The target is a glyoxalase-related protein domain-containing protein from Alphaproteobacteria, and the sequence used may be a single domain of it. Its binding site consists mainly of strands and loops, and includes the C-terminal end of the chain. The binder is an antibody Fv. Everything said about binding comes from a prediction of the interface, so structures and outcomes alike are computed, not measured.

Target sequence: MINQDLTASNLKQQATRLRKFLATKNIEIGHSLALEAIANQHGYRDWNVLCSKLEPEEPTWPEIGKRVSGTYLGHAFTGIVHSVHVSKQPNIRRYTFLFDKPVDVVKSDKFTNLRRRISLDLNADLISVNTKGVIDNLLILDR

Starting Fv: VH: QVQLQESGAELVRPGASVKLSCKASGYTFTLYYINWVKQRPGQGLEWIGNILPINGNTNYNQKFKDKATLTVDKSSNTAYIQLSSPTSEDSAVYYCTRRGRIGVYWGQGTTLTVSA VL: DIQLTQSPALMSASPGEKVTMTCSASSSVSAVYWYQQKPRSSPKPWIYLTSELVSGVPARFSGSGSGTSYSLTISSMEAEDAATYYCQQYDGITLTFGGGTKLELK

Predicted complex (target, then binder):
């Protein structure tokens, strides 16, 4: 078990304080180097290794049937999780939501497209991503 | 874990503009609205407005439209509220908040005192 | 603009008494969230999506309601439950709070 006082937030604050102190001595270092120095101080060879030993903040993946809220294309919604499919990418899951009220996804005076059901990929922050895994901001669940 | 760390208590004279800050961590700062909420001593909670950091889009409660200005600094993950021409009516605790699954996440609050 | 009206504004209860407070919306909402606030502290999430208890909230608390009428119930009052309770709903990207119900230990 990692020491309870060791959190990513606390360690990043240590790195920031290190950068500020060294700057008062006319020694400029980048943020990445400061993080490496903090990791070495705690006995790890680099920041990525130290982070792998911290207890992760577990994302709360909503389960099938649970009620959720969020935004879709700038529109607020509430609804339920209809399905969840896990992929080979461990931090991406494909969700299908059923909205309580249809959302008009077309920004046109000539057309209306009301959707009650949407399927898309979410990353671990519960934010939608495109087929390349890049955040696309189509849907953001409240988490 | 989502954390919102607000600036320390402020004491200002009437009319002296003041800027309060809220440093966010534990999530992708640019993608979630930061909301500001006012609570006067012994009173309820009033929504002031919000800002979406990625594009700076703001929404204001009409009551606060001429009082509060919301900004962000994306490089430091910090949101700000600036209060113009403060009066004793502006003395309150100011909370920054972010929507979450179980409700909003609250900062610890910043007490602003406006006194002559 | 949806207004939330909490009733009563102030109430007292002895240990062991059942407590019920209400939150009425000016028009239909999908869900209500509840917060507990004690003096000199920020509000804490307490009940979400109308009826789901936040982790760590005692089982004596419950939430119910639909449409325009919602309630928070404590099945048996304890001294630590003395606090102010706020209801809230979202209307997309804004926040609407009720006026609060202050619950005191009798």

Binder residues carry H: or L: for the heavy or light chain and are numbered sequentially along each. Unprefixed residues belong to the target.

In the starting model, H:Leu31 and H:Tyr32 of CDR-H1 cover a hydrophobic patch of Ile127, Ile135 and Ile140. CDR-H3 meets the terminal Asp142 and Arg143, while L:Ser30 and L:Leu49 rest against Thr78 and Arg67, respectively. Each round swaps one or two residues in the best design so far, the incumbent, and is compared with it.

## Round 1: L:Gly92

L:Gly92Lys ranks far lower than the starting design. The CDR-L3 glycine only grazes Ala76, and with lysine the complex cannot be modelled confidently. Lysine adds bulk and charge and restricts the backbone, but so faint an original contact leaves the drop unexplained.

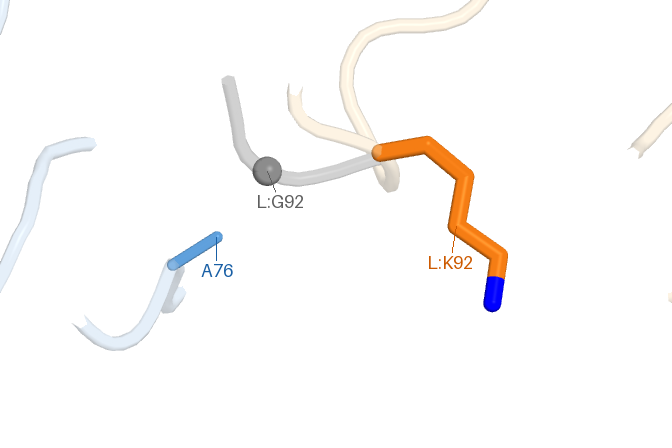
L:Gly92Lys near Ala76, laid onto the earlier pose, with the old side chain gray, the new one orange and target residues blue. In every panel, a dashed line is a polar contact in that particular model; the discussion ignores those that don't recur across predictions.

## Round 2: H:Gly26 and H:Arg98

H:Gly26Tyr/H:Arg98Met underperforms badly in silico and yields no reliable pose. H:Arg98 in CDR-H3 hydrogen-bonds to the backbone of Arg143, a role methionine cannot fill. H:Gly26 has no stable target contact, though a tyrosine there could reshape CDR-H1. Either swap may be responsible.

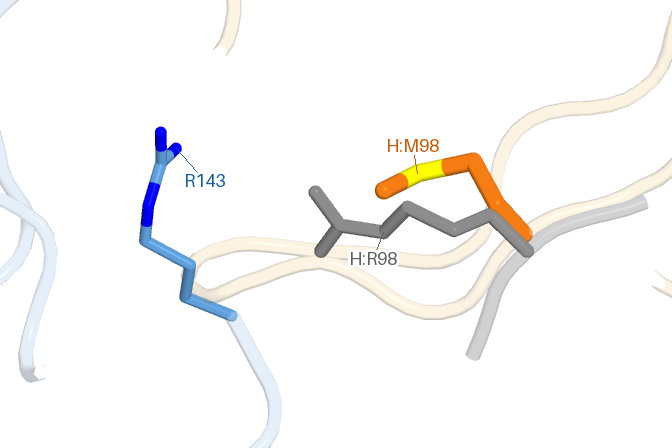
H:Arg98Met near Arg143, laid onto the earlier pose.

## Round 3: H:Arg99

With H:Arg99Thr, the design ranks lower. The CDR-H3 arginine lies against Asp142 and forms a salt bridge with it, whereas the variant has no dependable placement. Threonine is short and neutral, so losing that ion pair is the likely cause.

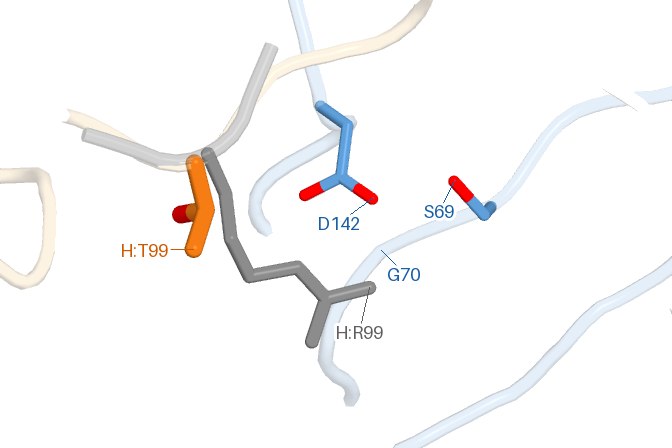
H:Arg99Thr with Ser69, Gly70 and Asp142, laid onto the earlier pose.

## Round 4: H:Leu31 and H:Gly100

H:Leu31Arg/H:Gly100Asp ranks far below the incumbent, and its pose is uncertain. The first swap puts a charge where leucine touches Ile127 and Ile135. The second puts a carboxylate in CDR-H3 where glycine brushes Arg143 and the acidic Asp142. Both are plausible mismatches, and their effects cannot be separated.

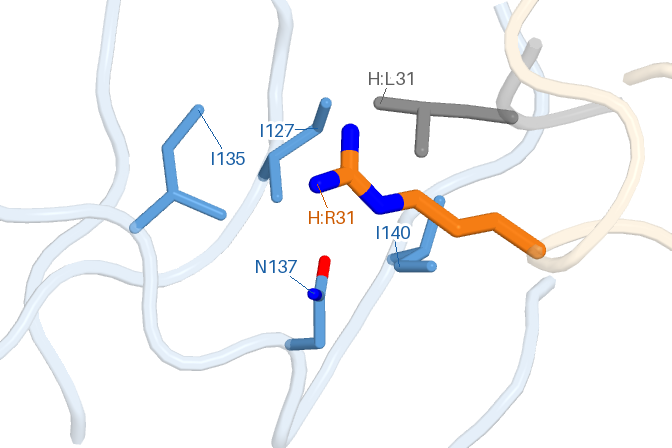
H:Leu31Arg with Ile127, Ile135, Asn137 and Ile140.

## Round 5: H:Tyr32 and H:Ile54

H:Tyr32Phe/H:Ile54Val ranks about level with the incumbent and is not kept. Phenylalanine preserves the contact with Ile140, suggesting that the tyrosine hydroxyl is dispensable. In CDR-H2, valine gives up isoleucine's marginal contact with Asn137.

The pose shifts, and H:Arg98 loses its hydrogen bond to Arg143. New hydrogen bonds join the backbones of H:Arg101 and Arg143 and link L:Ser28 and L:Val29 to Lys101, with no net gain.

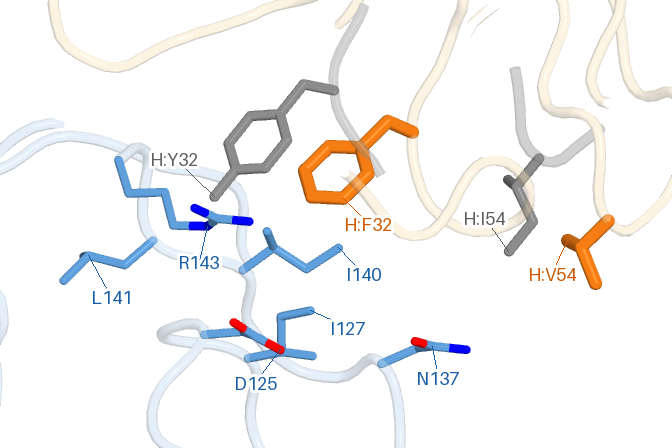
H:Tyr32Phe/H:Ile54Val with Ile127, Asn137, Ile140 and Arg143.

## Round 6: H:Leu31 and H:Gly100

The ranking is essentially unchanged by H:Leu31Ile/H:Gly100Ser, so the incumbent stays. Isoleucine keeps the contact with Ile127 and trades Ile135 for Ile140, remaining on the same hydrophobic patch. Serine, like glycine, only skims Asp142 and Arg143. These conservative swaps appear to be tolerated where the charged pair of round 4 is not.

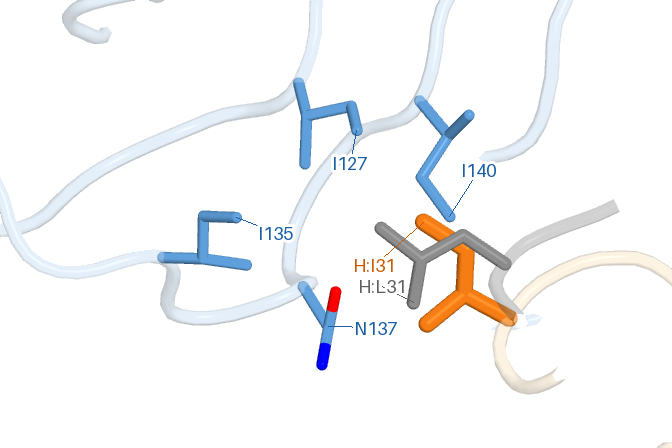
H:Leu31Ile with Ile127, Ile135, Asn137 and Ile140.

## Round 7: H:Gly100

H:Gly100Asn performs on a par with the incumbent and is set aside. Asparagine engages Asp142 and Arg143 no more firmly than glycine does. The pose moves, taking H:Leu31 from Ile135 to Ile140 and breaking a hydrogen bond from H:Tyr105 to the Arg143 backbone. Position H:100 seems to have room for a small polar side chain without benefiting from it.

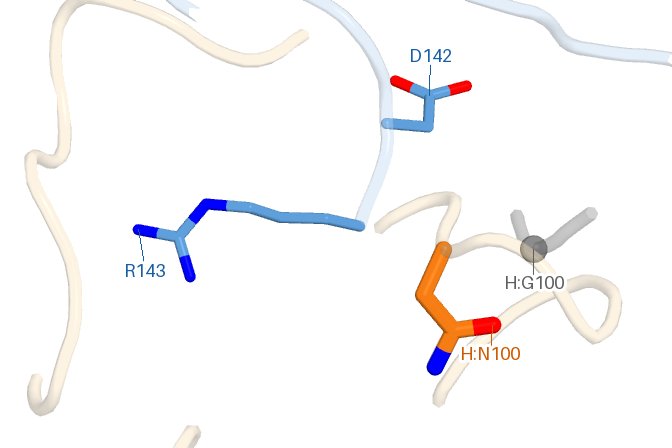
H:Gly100Asn beside Asp142 and Arg143.

## Round 8: H:Tyr32 and H:Arg99

H:Tyr32Phe/H:Arg99Lys ranks much lower, with no trustworthy model of the complex. Because H:Phe32 still meets Ile140 in round 5 without evident cost, suspicion falls on the lysine, although it is not tested alone. Together with round 3, this suggests that Asp142 calls for more than a positive charge, perhaps the reach and flat, multi-donor guanidinium group of arginine.

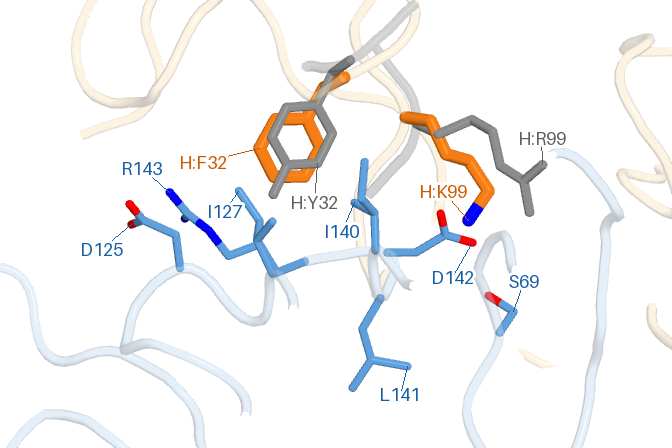
H:Tyr32Phe/H:Arg99Lys with Ile127, Ile140, Asp142 and Arg143, laid onto the earlier pose.

## Round 9: H:Tyr27

H:Tyr27Glu underperforms by a wide margin in silico and cannot be placed with confidence. The tyrosine has no persistent target contact, so the interface offers no explanation. An aromatic residue here often supports CDR-H1, and glutamate may unsettle the loop that presents H:Leu31 and H:Tyr32.

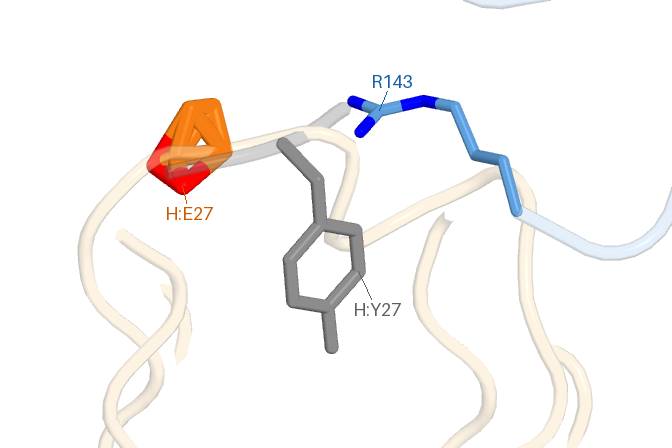
H:Tyr27Glu near Arg143, laid onto the earlier pose.

## Round 10: L:Ile93

L:Ile93Lys ranks higher and becomes the incumbent. Neither residue makes a lasting target contact from this CDR-L3 position, so the benefit appears indirect. In the shifted pose, H:Arg99 gains contact with Gly70 and H:Gln108 with His31. The bond from H:Arg98 to Arg143 disappears, which argues against its loss alone explaining round 2.

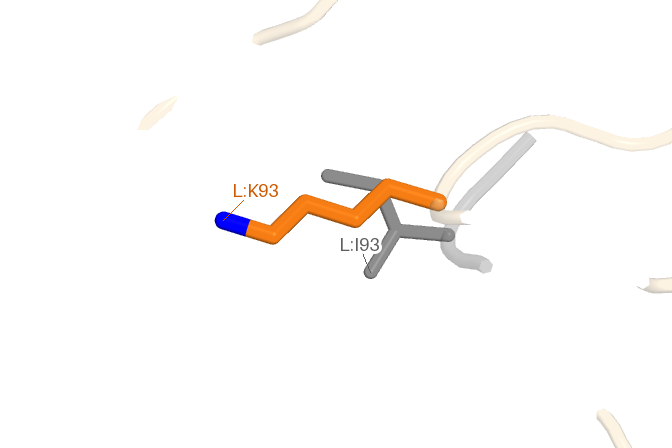
L:Ile93Lys, with the old binder laid onto the new pose and no target residue close enough to draw.

## Round 11: H:Val104 and L:Lys93

H:Val104Thr/L:Lys93Ile ranks below the new incumbent. Neither valine nor threonine holds a target contact at H:104 in CDR-H3, and the restored L:Ile93 just reaches Gly74. As the pose shifts, H:Arg98 regains its bond, but H:Gln1, H:Gln108 and L:Leu49 lose touch with Glu57, His31 and Val68, respectively. Undoing round 10 could account for the decline, though the threonine may contribute.

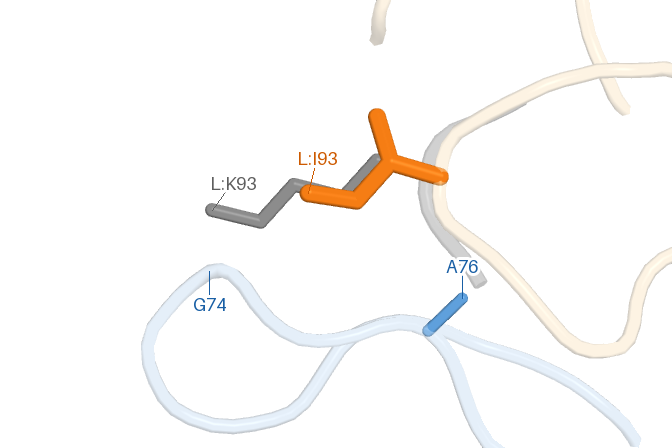
L:Lys93Ile near Gly74 and Ala76, with the old binder laid onto the new pose.

## Round 12: L:Leu49 and L:Gly92

The pair L:Leu49Ile/L:Gly92Phe underperforms the incumbent in silico. In CDR-L2, isoleucine keeps leucine's contacts with Arg67, Val68 and Thr78. Phenylalanine extends glycine's light touch on Ala76 to Gly74 and His75 but makes no firm contact. The pose again shifts, restoring the H:Arg98 bond and losing the contacts with Glu57 and His31. Neither swap can be singled out.

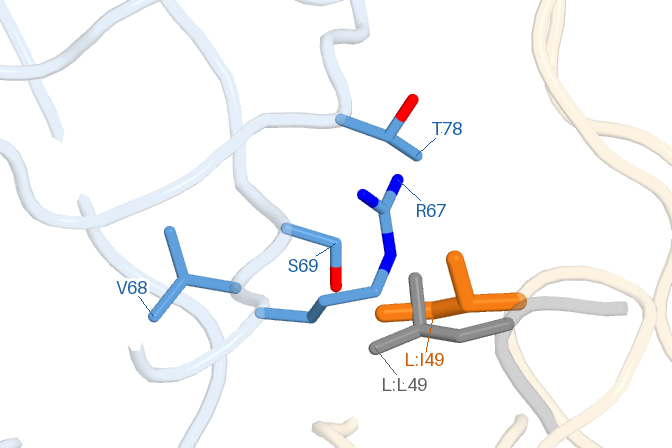
L:Leu49Ile with Arg67, Val68, Ser69 and Thr78, with the old binder laid onto the new pose.

## Round 13: L:Ser28

L:Ser28Arg leaves the ranking about where it is and is not adopted. The CDR-L1 serine sits at the edge of Lys101, and arginine brings a like charge close to it. H:Gln1 also loses its contact with Glu57. Any repulsion seems inconsequential, perhaps because both long side chains can turn toward solvent.

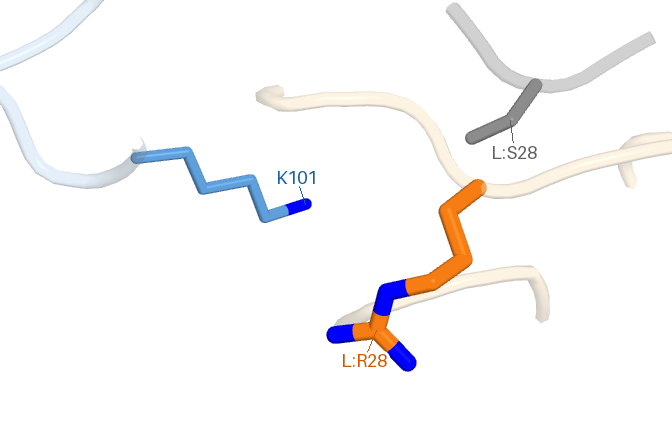
L:Ser28Arg beside Lys101.

## Round 14: H:Leu31 and H:Arg101

H:Leu31Phe/H:Arg101Trp ranks far lower and gives no credible pose. Leucine fits against Ile127 and Ile135, and the CDR-H3 arginine lies along Asp142 and Arg143. The rigid rings may crowd either site, and tryptophan also removes a positive charge near Asp142. Their separate effects are unknown.

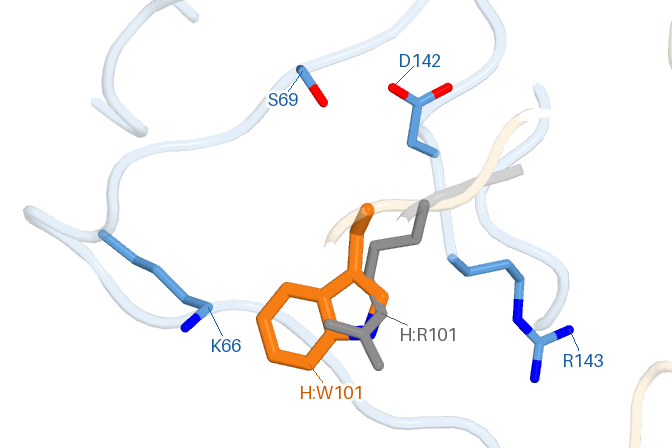
H:Arg101Trp with Lys66, Ser69, Asp142 and Arg143.

## Round 15: H:Gly100 and L:Gly92

H:Gly100Arg/L:Gly92Lys outperforms the incumbent in silico, and both swaps are carried forward. Each replaces a glancing contact with a hydrogen bond: H:Arg100 to the backbone of Arg143, and L:Lys92 through its own backbone to that of Ala76. The pose shifts so that L:Tyr90 meets Ala76, L:Lys93 meets Gly74, and the L:Ser28 backbone bonds to Lys101. H:Tyr105 releases Arg143, and H:Gln1 leaves Glu57.

The same L:Gly92Lys swap ranks far lower on its own in round 1. Its effect therefore seems to depend on H:Arg100, L:Lys93 or both, and neither swap in this round earns sole credit.

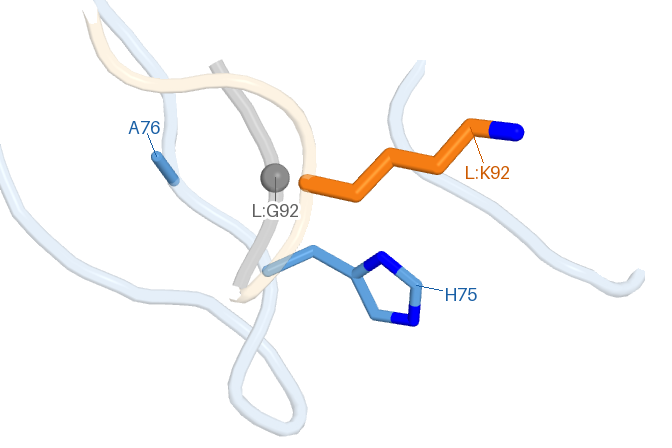
L:Gly92Lys with His75 and Ala76, with the old binder laid onto the new pose.

## Round 16: L:Val29 and L:Lys92

With L:Val29Ala/L:Lys92Ser, the design ranks higher and replaces the incumbent. In CDR-L1, alanine only brushes Lys101, as valine does. L:Ser92 retains the backbone bond to Ala76 and adds a hydrogen bond to His75, for which a short hydroxyl side chain is well suited. That bond is a plausible source of the gain, but the alanine may share in it.

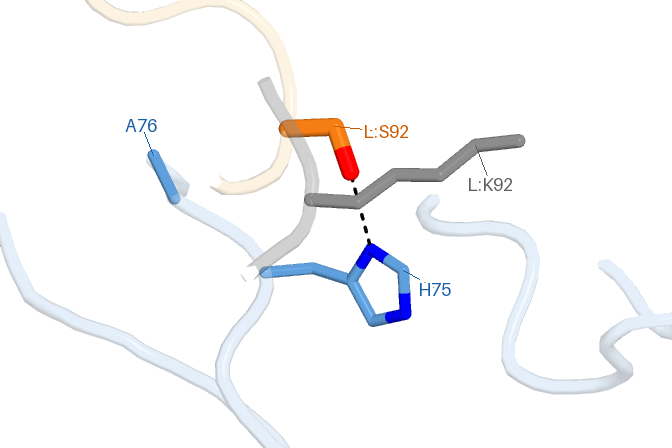
L:Lys92Ser with His75 and Ala76.

## The resulting design

The round 16 design is the best overall. It carries H:Gly100Arg/L:Val29Ala/L:Gly92Ser/L:Ile93Lys, ranks far higher than the start and has a confidently predicted interface.

Final Fv: VH: QVQLQESGAELVRPGASVKLSCKASGYTFTLYYINWVKQRPGQGLEWIGNILPINGNTNYNQKFKDKATLTVDKSSNTAYIQLSSPTSEDSAVYYCTRRRRIGVYWGQGTTLTVSA VL: DIQLTQSPALMSASPGEKVTMTCSASSSASAVYWYQQKPRSSPKPWIYLTSELVSGVPARFSGSGSGTSYSLTISSMEAEDAATYYCQQYDSKTLTFGGGTKLELK

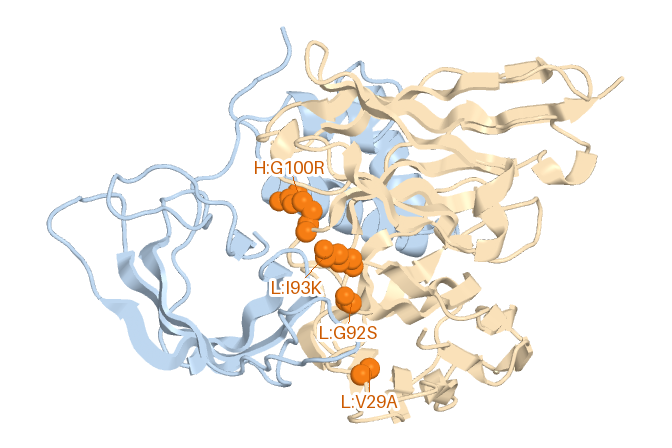
The whole final complex, with the target pale blue, the binder pale orange and side chains that differ from the start as orange spheres.

## What the predictions favor

At the target's C terminus, the predictions favor three consecutive arginines in CDR-H3. H:Arg99 forms the salt bridge with Asp142, lies against Gly70 and Thr71, and bonds to the Gly70 backbone. H:Arg100 and H:Arg101 both bond to the Arg143 backbone. On the isoleucine patch, the models favor a medium aliphatic residue at H:31 and an aromatic ring at H:32.

In the light chain, L:Leu49 covers Arg67 and Thr78, the L:Ser28 backbone bonds to Lys101, and L:Tyr90 rests on Ala76. A small hydrogen-bonding residue at L:92 suits His75 and Ala76 in the final pose. Lysine is preferred to isoleucine at L:93, where it ends up against Gly74 and His75 despite the like charge of nearby Lys107.

The predictions argue against replacing H:Arg99, probably even with lysine, and against glutamate at H:27. Arginine or phenylalanine at H:31, aspartate at H:100, tryptophan at H:101 and phenylalanine at L:92 also warrant caution, as do tyrosine at H:26 and methionine at H:98, though each is tested only as half of a lower-ranking pair.